The target was the ferric uptake regulation protein of Staphylococcus epidermidis.

Target sequence: MNTNDAIKVLKENGLKYTDKRKDMLDIFVKEDKYLNAKHIQQQMDKDYPGISFDTVYRNLHLFKDLGIIESTELDGEMKFRIACTNHHHHHFICENCGETKVIDFCPIEKIKSQLPNVNIHTHKLEVYGICEECQRKAN

Starting antibody Fv, with heavy and light chains each numbered sequentially: VH: QVQLVQSGAEVKKPGASVKVSCKASGYTFTVFSINWVRQAPGQGLEWMGEIHPEYDLIYYDEKFQGRVTMTRDTSISTAYMELSRLRSDDTAVYYCARIEETVRVNEAYWGQGTTVTVSS VL: DIQMTQSPSFLSASVGDRVTITCRASQSVVFLVAWYQQKPEKAPKRLIYKASNLQSGVPSRFSGSGSGTEFTLTISSLQPEDFATYYCQQTLDFPYTFGQGTKLEIK

All structures and binding outcomes here were predicted by a computer model of the interface, not measured.

From what the model said, the first mutant, heavy V31Y/E100Q, likely diminished binding sharply. In the starting design, heavy V31 in CDR-H1 had rested against target E73, E77 and M78, and heavy E100 in CDR-H3 had formed a salt bridge with target K64. The mutant could not be placed reliably, so crowding by tyrosine and loss of charge both remained possible causes. The start remained the working design.

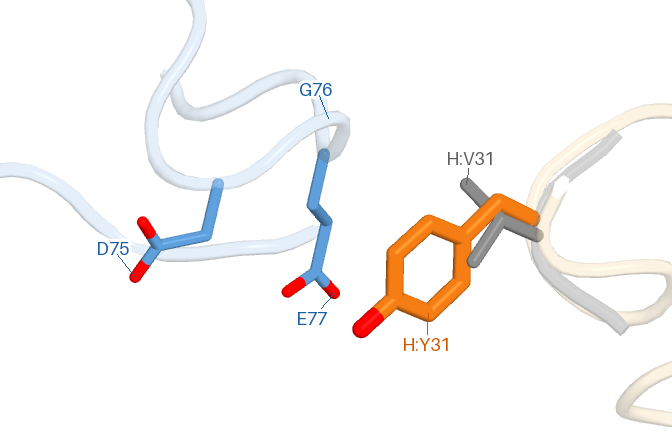
Heavy V31Y near target D75, G76 and E77, with the old binder overlaid on the new pose, the old side chain gray, the new one orange and target residues blue. Here and below, any dashes link polar atoms that lie close in one sampled model; some don't hold up in repeat predictions, and the text doesn't count them.

The predicted outcome for light L32N/L92H, compared with the working design, was a large loss. Light L32 in CDR-L1 had lain against target D65, while light L92 in CDR-L3 had only grazed target L62. Replacing both leucines with polar residues may have removed useful nonpolar surface, but no dependable pose emerged to show it.

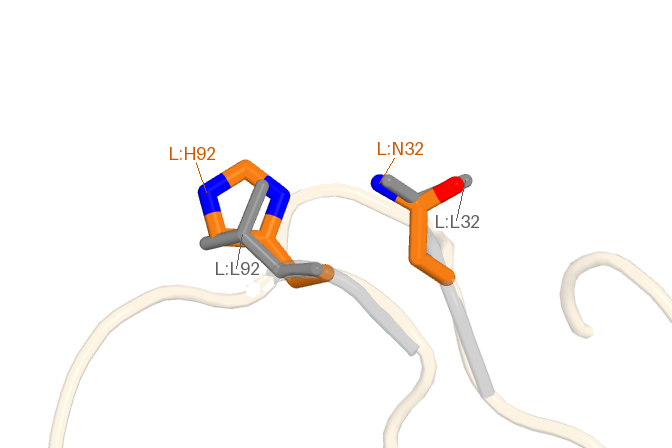
Light L32N/L92H, old binder overlaid on the new pose, with no target residue near enough to draw.

With heavy L57F and light L92W included, the binder was expected to fall far short of the working design. Heavy L57 in CDR-H2 had fitted against F53, D54 and Y57 on a target helix. Both edits added bulk, which may have been hard to accommodate, though the mutant's placement was too uncertain to tell.

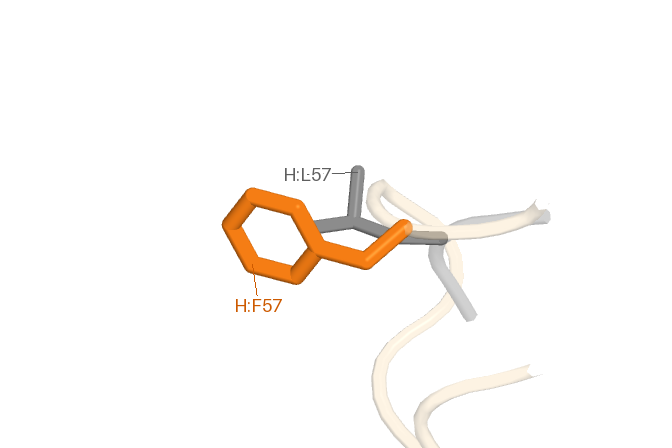
Heavy L57F, old binder overlaid on the new pose, with no target residue in drawing range.

According to the model, heavy E101T/V103N likely had little effect on binding. In CDR-H3, heavy T101 kept the backbone hydrogen bond to target K64 and removed a negative charge beside target D65. Heavy N103 retained the backbone pairing with target S71 and added hydrogen bonds, including to target Y34, E70 and K124. Meanwhile heavy E100 traded its salt bridge for a hydrogen bond to target H61, perhaps offsetting those additions. Neither edit was kept.

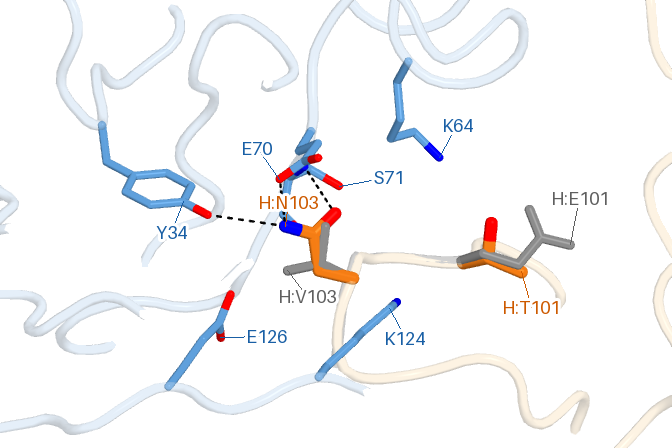
Heavy E101T/V103N in overlay, with target Y34, K64, E70, S71, K124 and E126.

Against the working design, the computed outcome for heavy E101T with light V30A was a wash. Threonine again relieved the like-charge pairing, and heavy E100 again switched from target K64 to H61. In CDR-L1, the shorter light A30 still reached target N13 but lost L66, while light F31 also settled against target N13. The working design stayed unchanged.

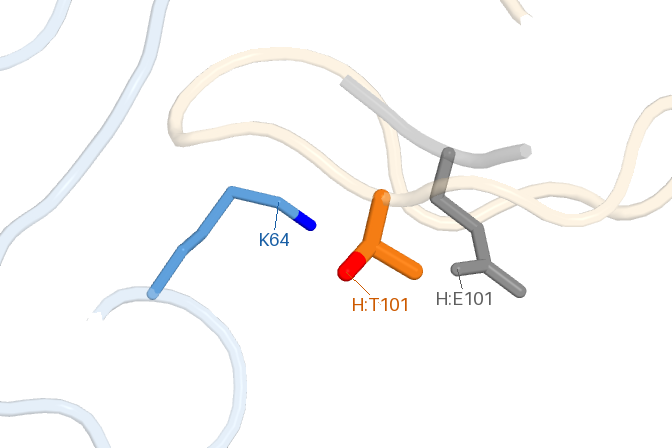
Heavy E101T beside target K64.

A binder carrying heavy E100Q/E101T/V103T was predicted to underperform the working design badly. These edits removed both acids near target K64 and made heavy position 103, beside target E70, more polar. No trustworthy pose resulted. Since E101T had been tolerated twice and E100Q had already accompanied a large loss, E100Q was a plausible but unisolated cause.

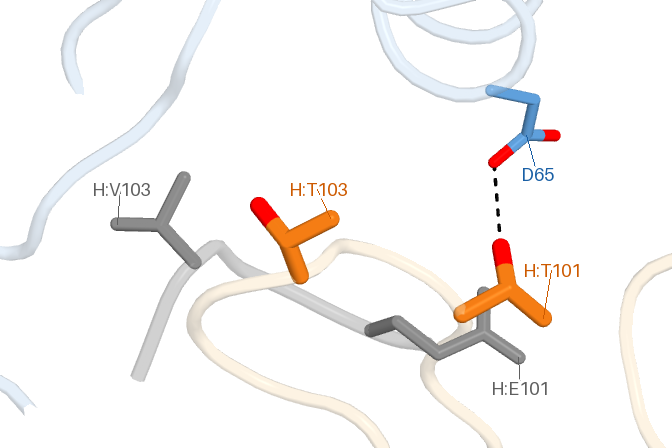
Heavy E101T/V103T in overlay, with target D65.

The model indicated that heavy Y55L with light L92Y likely weakened binding greatly. Heavy Y55 in CDR-H2 had leaned on target F53, an aromatic pairing that leucine might not reproduce, and light Y92 put a larger polar ring where leucine had brushed target L62. Without a settled pose, the contacts could not explain the loss.

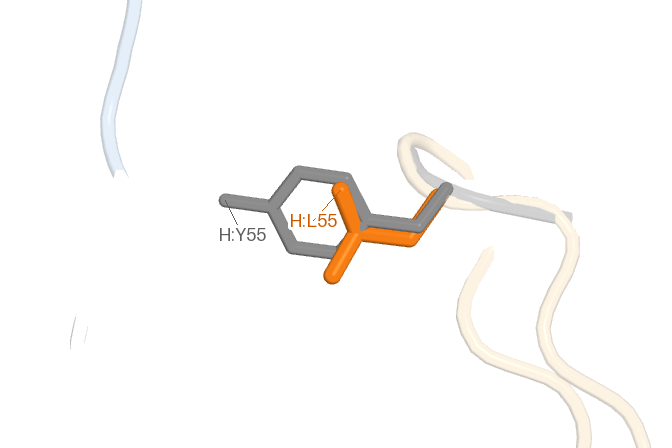
Heavy Y55L in overlay, with no target residue close enough to show.

For heavy T28D/T30Q, the predicted result was a large loss relative to the working design. In CDR-H1, heavy T28 had hydrogen-bonded to target E73, and heavy T30 had skimmed target G76. Aspartate might be repelled by that acidic stretch, although the model found no reliable arrangement in which to check this.

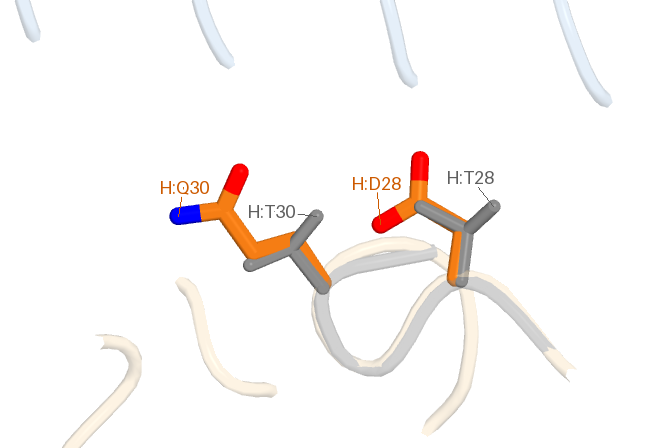
Heavy T28D/T30Q in overlay, with no target residue near enough to draw.

As long as heavy F32Y/H52A was included, the binder was expected to trail the working design by a wide margin. Heavy F32 in CDR-H1 had contacted target M78, and heavy H52 in CDR-H2 had lain against target Y57. Alanine probably left that target ring poorly supported, but the pose was uncertain and the edits were not separated.

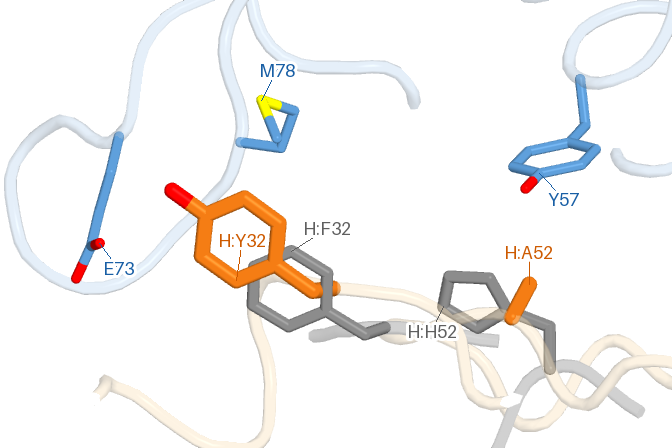
Heavy F32Y/H52A with target Y57, E73 and M78.

From the model's account, heavy L57F/E101D likely diminished binding. Heavy F57 touched target D54, Y57 and R58 but no longer F53, and neighbouring heavy Y59 lost its hold on target D54 and R58. Heavy D101 preserved the backbone bond to target K64. The larger ring may therefore have displaced a useful neighbour from the helix.

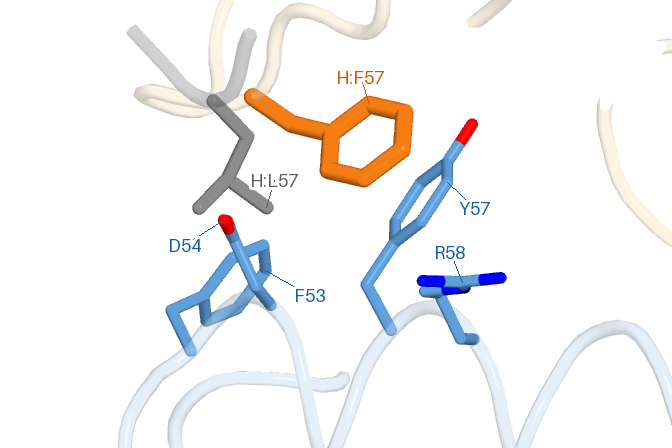
Heavy L57F among target F53, D54, Y57 and R58.

The modelled outcome for heavy L57F/Y59N with light Y96N, set against the working design, was a loss. Heavy F57 again gave up target F53 for R58. Heavy N59 hydrogen-bonded to target R58 but lacked the tyrosine's packing and its bond to target D54, while light N96 in CDR-L3 lost the bond to target H61. New contacts from heavy H52 and R104 apparently did not compensate.

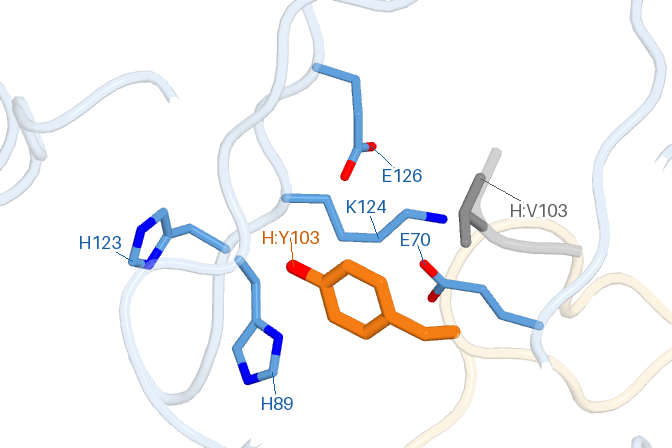
Heavy V103Y in overlay, with target E70, H89, H123, K124 and E126.

That close-up belonged to the mutant made just before the triple edit, heavy V103Y with light L32N, which was predicted to underperform the working design severely. Tyrosine may have been too bulky where heavy V103 met target E70 and paired with the S71 backbone. Light L32N, which replaced the leucine against target D65, had also appeared in an earlier large loss. No reliable pose distinguished these explanations.

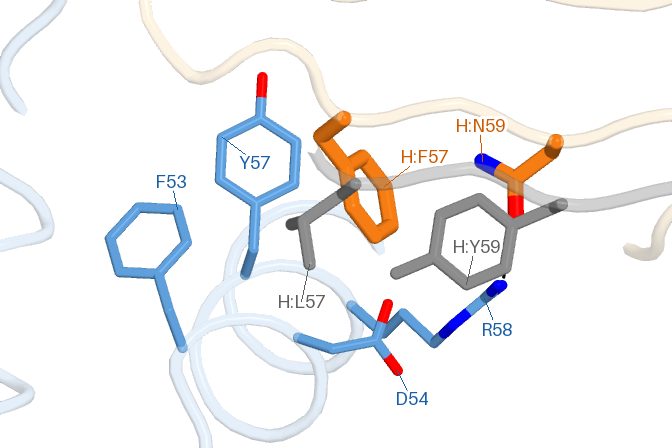
Heavy L57F/Y59N with target F53, D54, Y57 and R58.

The model suggested that heavy F32V/H52V/E101T likely reduced binding. Heavy V32 scarcely reached target M78, whereas heavy V52 still met target Y57 and heavy T101 kept its backbone bond to target K64. Losing the aromatic cover over the methionine seemed the likeliest cost. The working design was still the starting sequence.

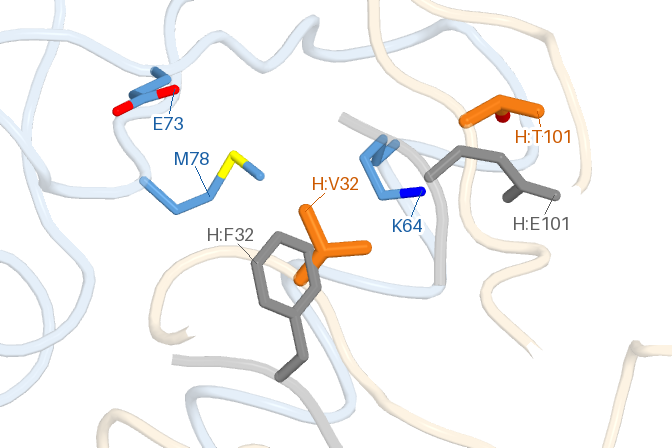
Heavy F32V/E101T with target K64, E73 and M78.

The predicted outcome for heavy V103N/V105T, compared with the working design, was a slight gain. Heavy N103 kept the valine's contacts with target E70 and S71 and added hydrogen bonds to target Y34 and E70, suggesting that an amide suited this polar patch. Heavy T105 made no lasting target contact. Heavy R104 reached target T72, and heavy E100 bonded to target H61 without surrendering its salt bridge. Both edits entered the working design.

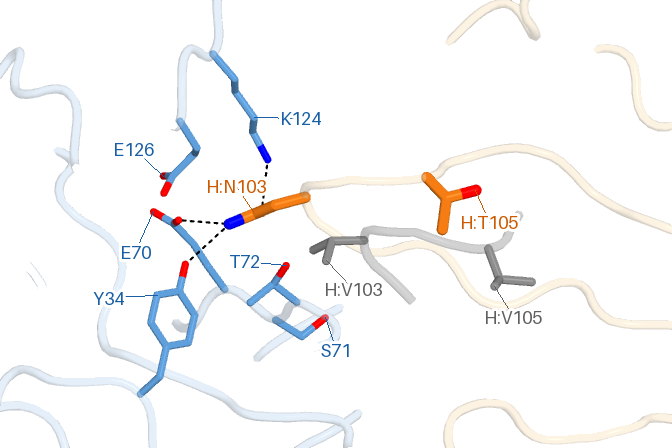
Heavy V103N/V105T with target Y34, E70, S71, T72, K124 and E126.

With heavy F32Y/H52N and light T91K included, the binder was expected to outbind the working design slightly. Heavy Y32 stayed against target M78 and gained a hydrogen bond to target E73. Heavy N52 kept contact with target Y57 and also hydrogen-bonded to it. Light K91 in CDR-L3, like the threonine before it, only grazed target D65. Adding polar bonds while preserving packing may have helped, and the earlier F32Y/H52A loss now pointed more toward alanine. All three edits were carried forward.

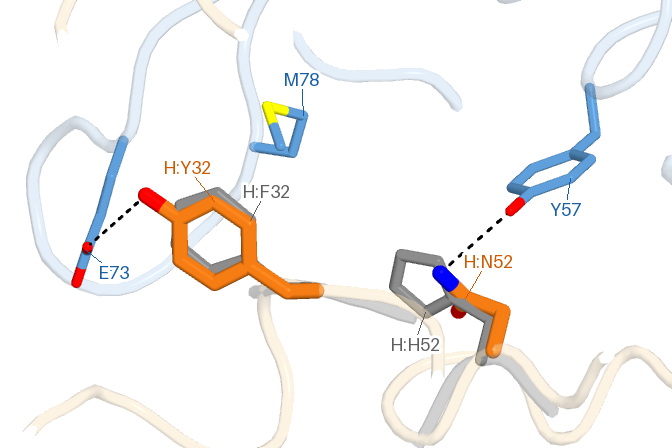
Heavy F32Y/H52N with target Y57, E73 and M78.

From what the model said, light L92F/P95Q likely enhanced binding. Where light L92 had hardly reached target L62, F92 settled against target L15, a suitable nonpolar partner. Light Q95 had no stable target contact, but light F94 gained packing against target Y57 and H61, perhaps because removing proline let CDR-L3 adjust. The pair joined the working design, with their separate contributions unresolved.

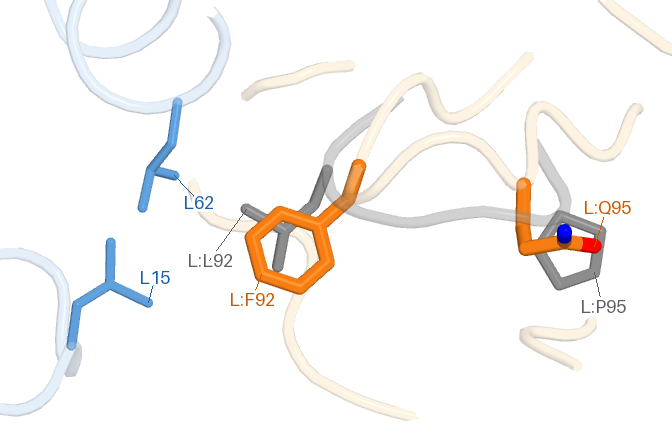
Light L92F/P95Q with target L15 and L62.

Relative to the updated working design, the computed outcome for heavy E101T with light D93N was a wash. Heavy T101 removed the acid near target D65 and kept its backbone bond, while light N93 gave up the salt bridge to target R58. Less repulsion may have balanced less attraction. Neither edit was retained.

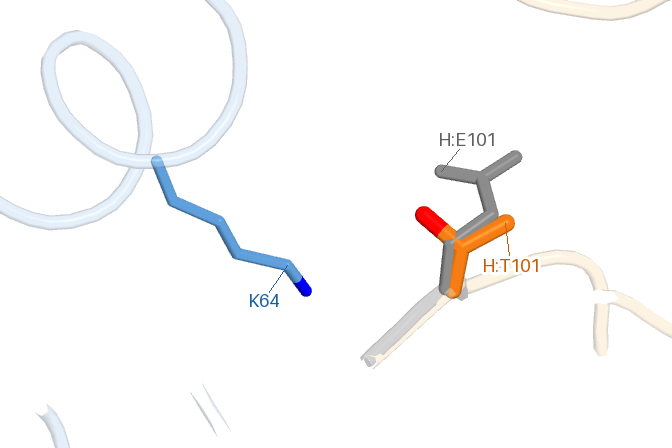
Heavy E101T next to target K64.

A binder with heavy T28K/L57V was predicted to track the working design closely. Heavy K28 lost the hydrogen bond to target E73 and formed no salt bridge in its place. Heavy V57 preserved the packing against target F53 and Y57, suggesting that a smaller aliphatic residue sufficed, and heavy Y59 gained a bond to target R58. These edits were left out.

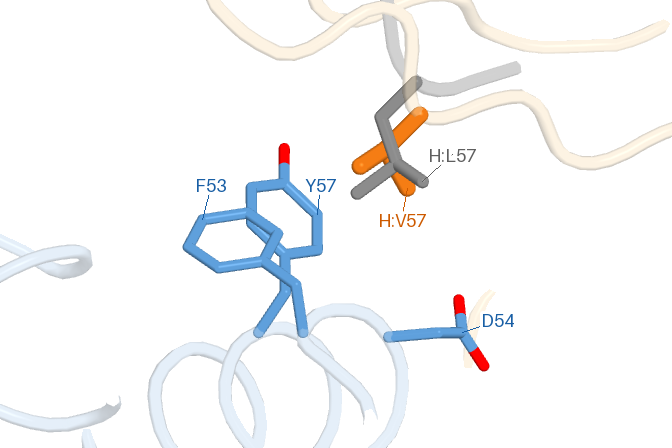
Heavy L57V with target F53, D54 and Y57.

The best design overall combined heavy F32Y/H52N/V103N/V105T with light T91K/L92F/P95Q. It was predicted to bind far better than the start, with moderate confidence in its interface.

Final sequence: VH: QVQLVQSGAEVKKPGASVKVSCKASGYTFTVYSINWVRQAPGQGLEWMGEINPEYDLIYYDEKFQGRVTMTRDTSISTAYMELSRLRSDDTAVYYCARIEETNRTNEAYWGQGTTVTVSS VL: DIQMTQSPSFLSASVGDRVTITCRASQSVVFLVAWYQQKPEKAPKRLIYKASNLQSGVPSRFSGSGSGTEFTLTISSLQPEDFATYYCQQKFDFQYTFGQGTKLEIK

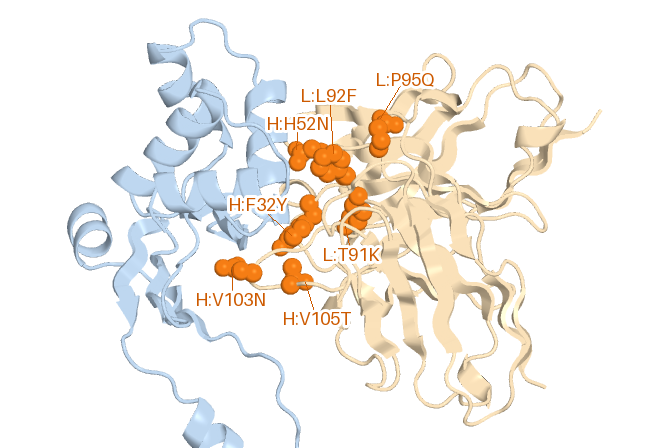
The whole final complex, with the target pale blue, the binder pale orange and side chains that differ from the start as orange spheres.

For this target, the predictions favored preserving packing while adding hydrogen bonds. At the target's strands, that meant tyrosine at heavy 32 for M78 and E73, and asparagine at heavy 103 for E70 and the S71 backbone. Along the target helix bearing F53, Y57 and R58, they favored asparagine at heavy 52, a compact aliphatic residue at heavy 57, and aromatic rings at heavy 55, heavy 59 and light 94. Phenylalanine at light 92, introduced with light Q95, extended the packing to target L15. Heavy E100 remained opposite target K64, whereas heavy 101 bonded through its backbone and tolerated threonine.

The predictions disfavored every mutant containing heavy L57F, heavy E100Q or light L32N. They also went against those with tyrosine at heavy 31 or 103, aspartate at heavy 28, alanine at heavy 52, a lost ring at heavy 32, 55 or 59, or histidine, tryptophan or tyrosine at light 92. Each of these came with other edits, so the warnings applied most firmly to the combinations tried.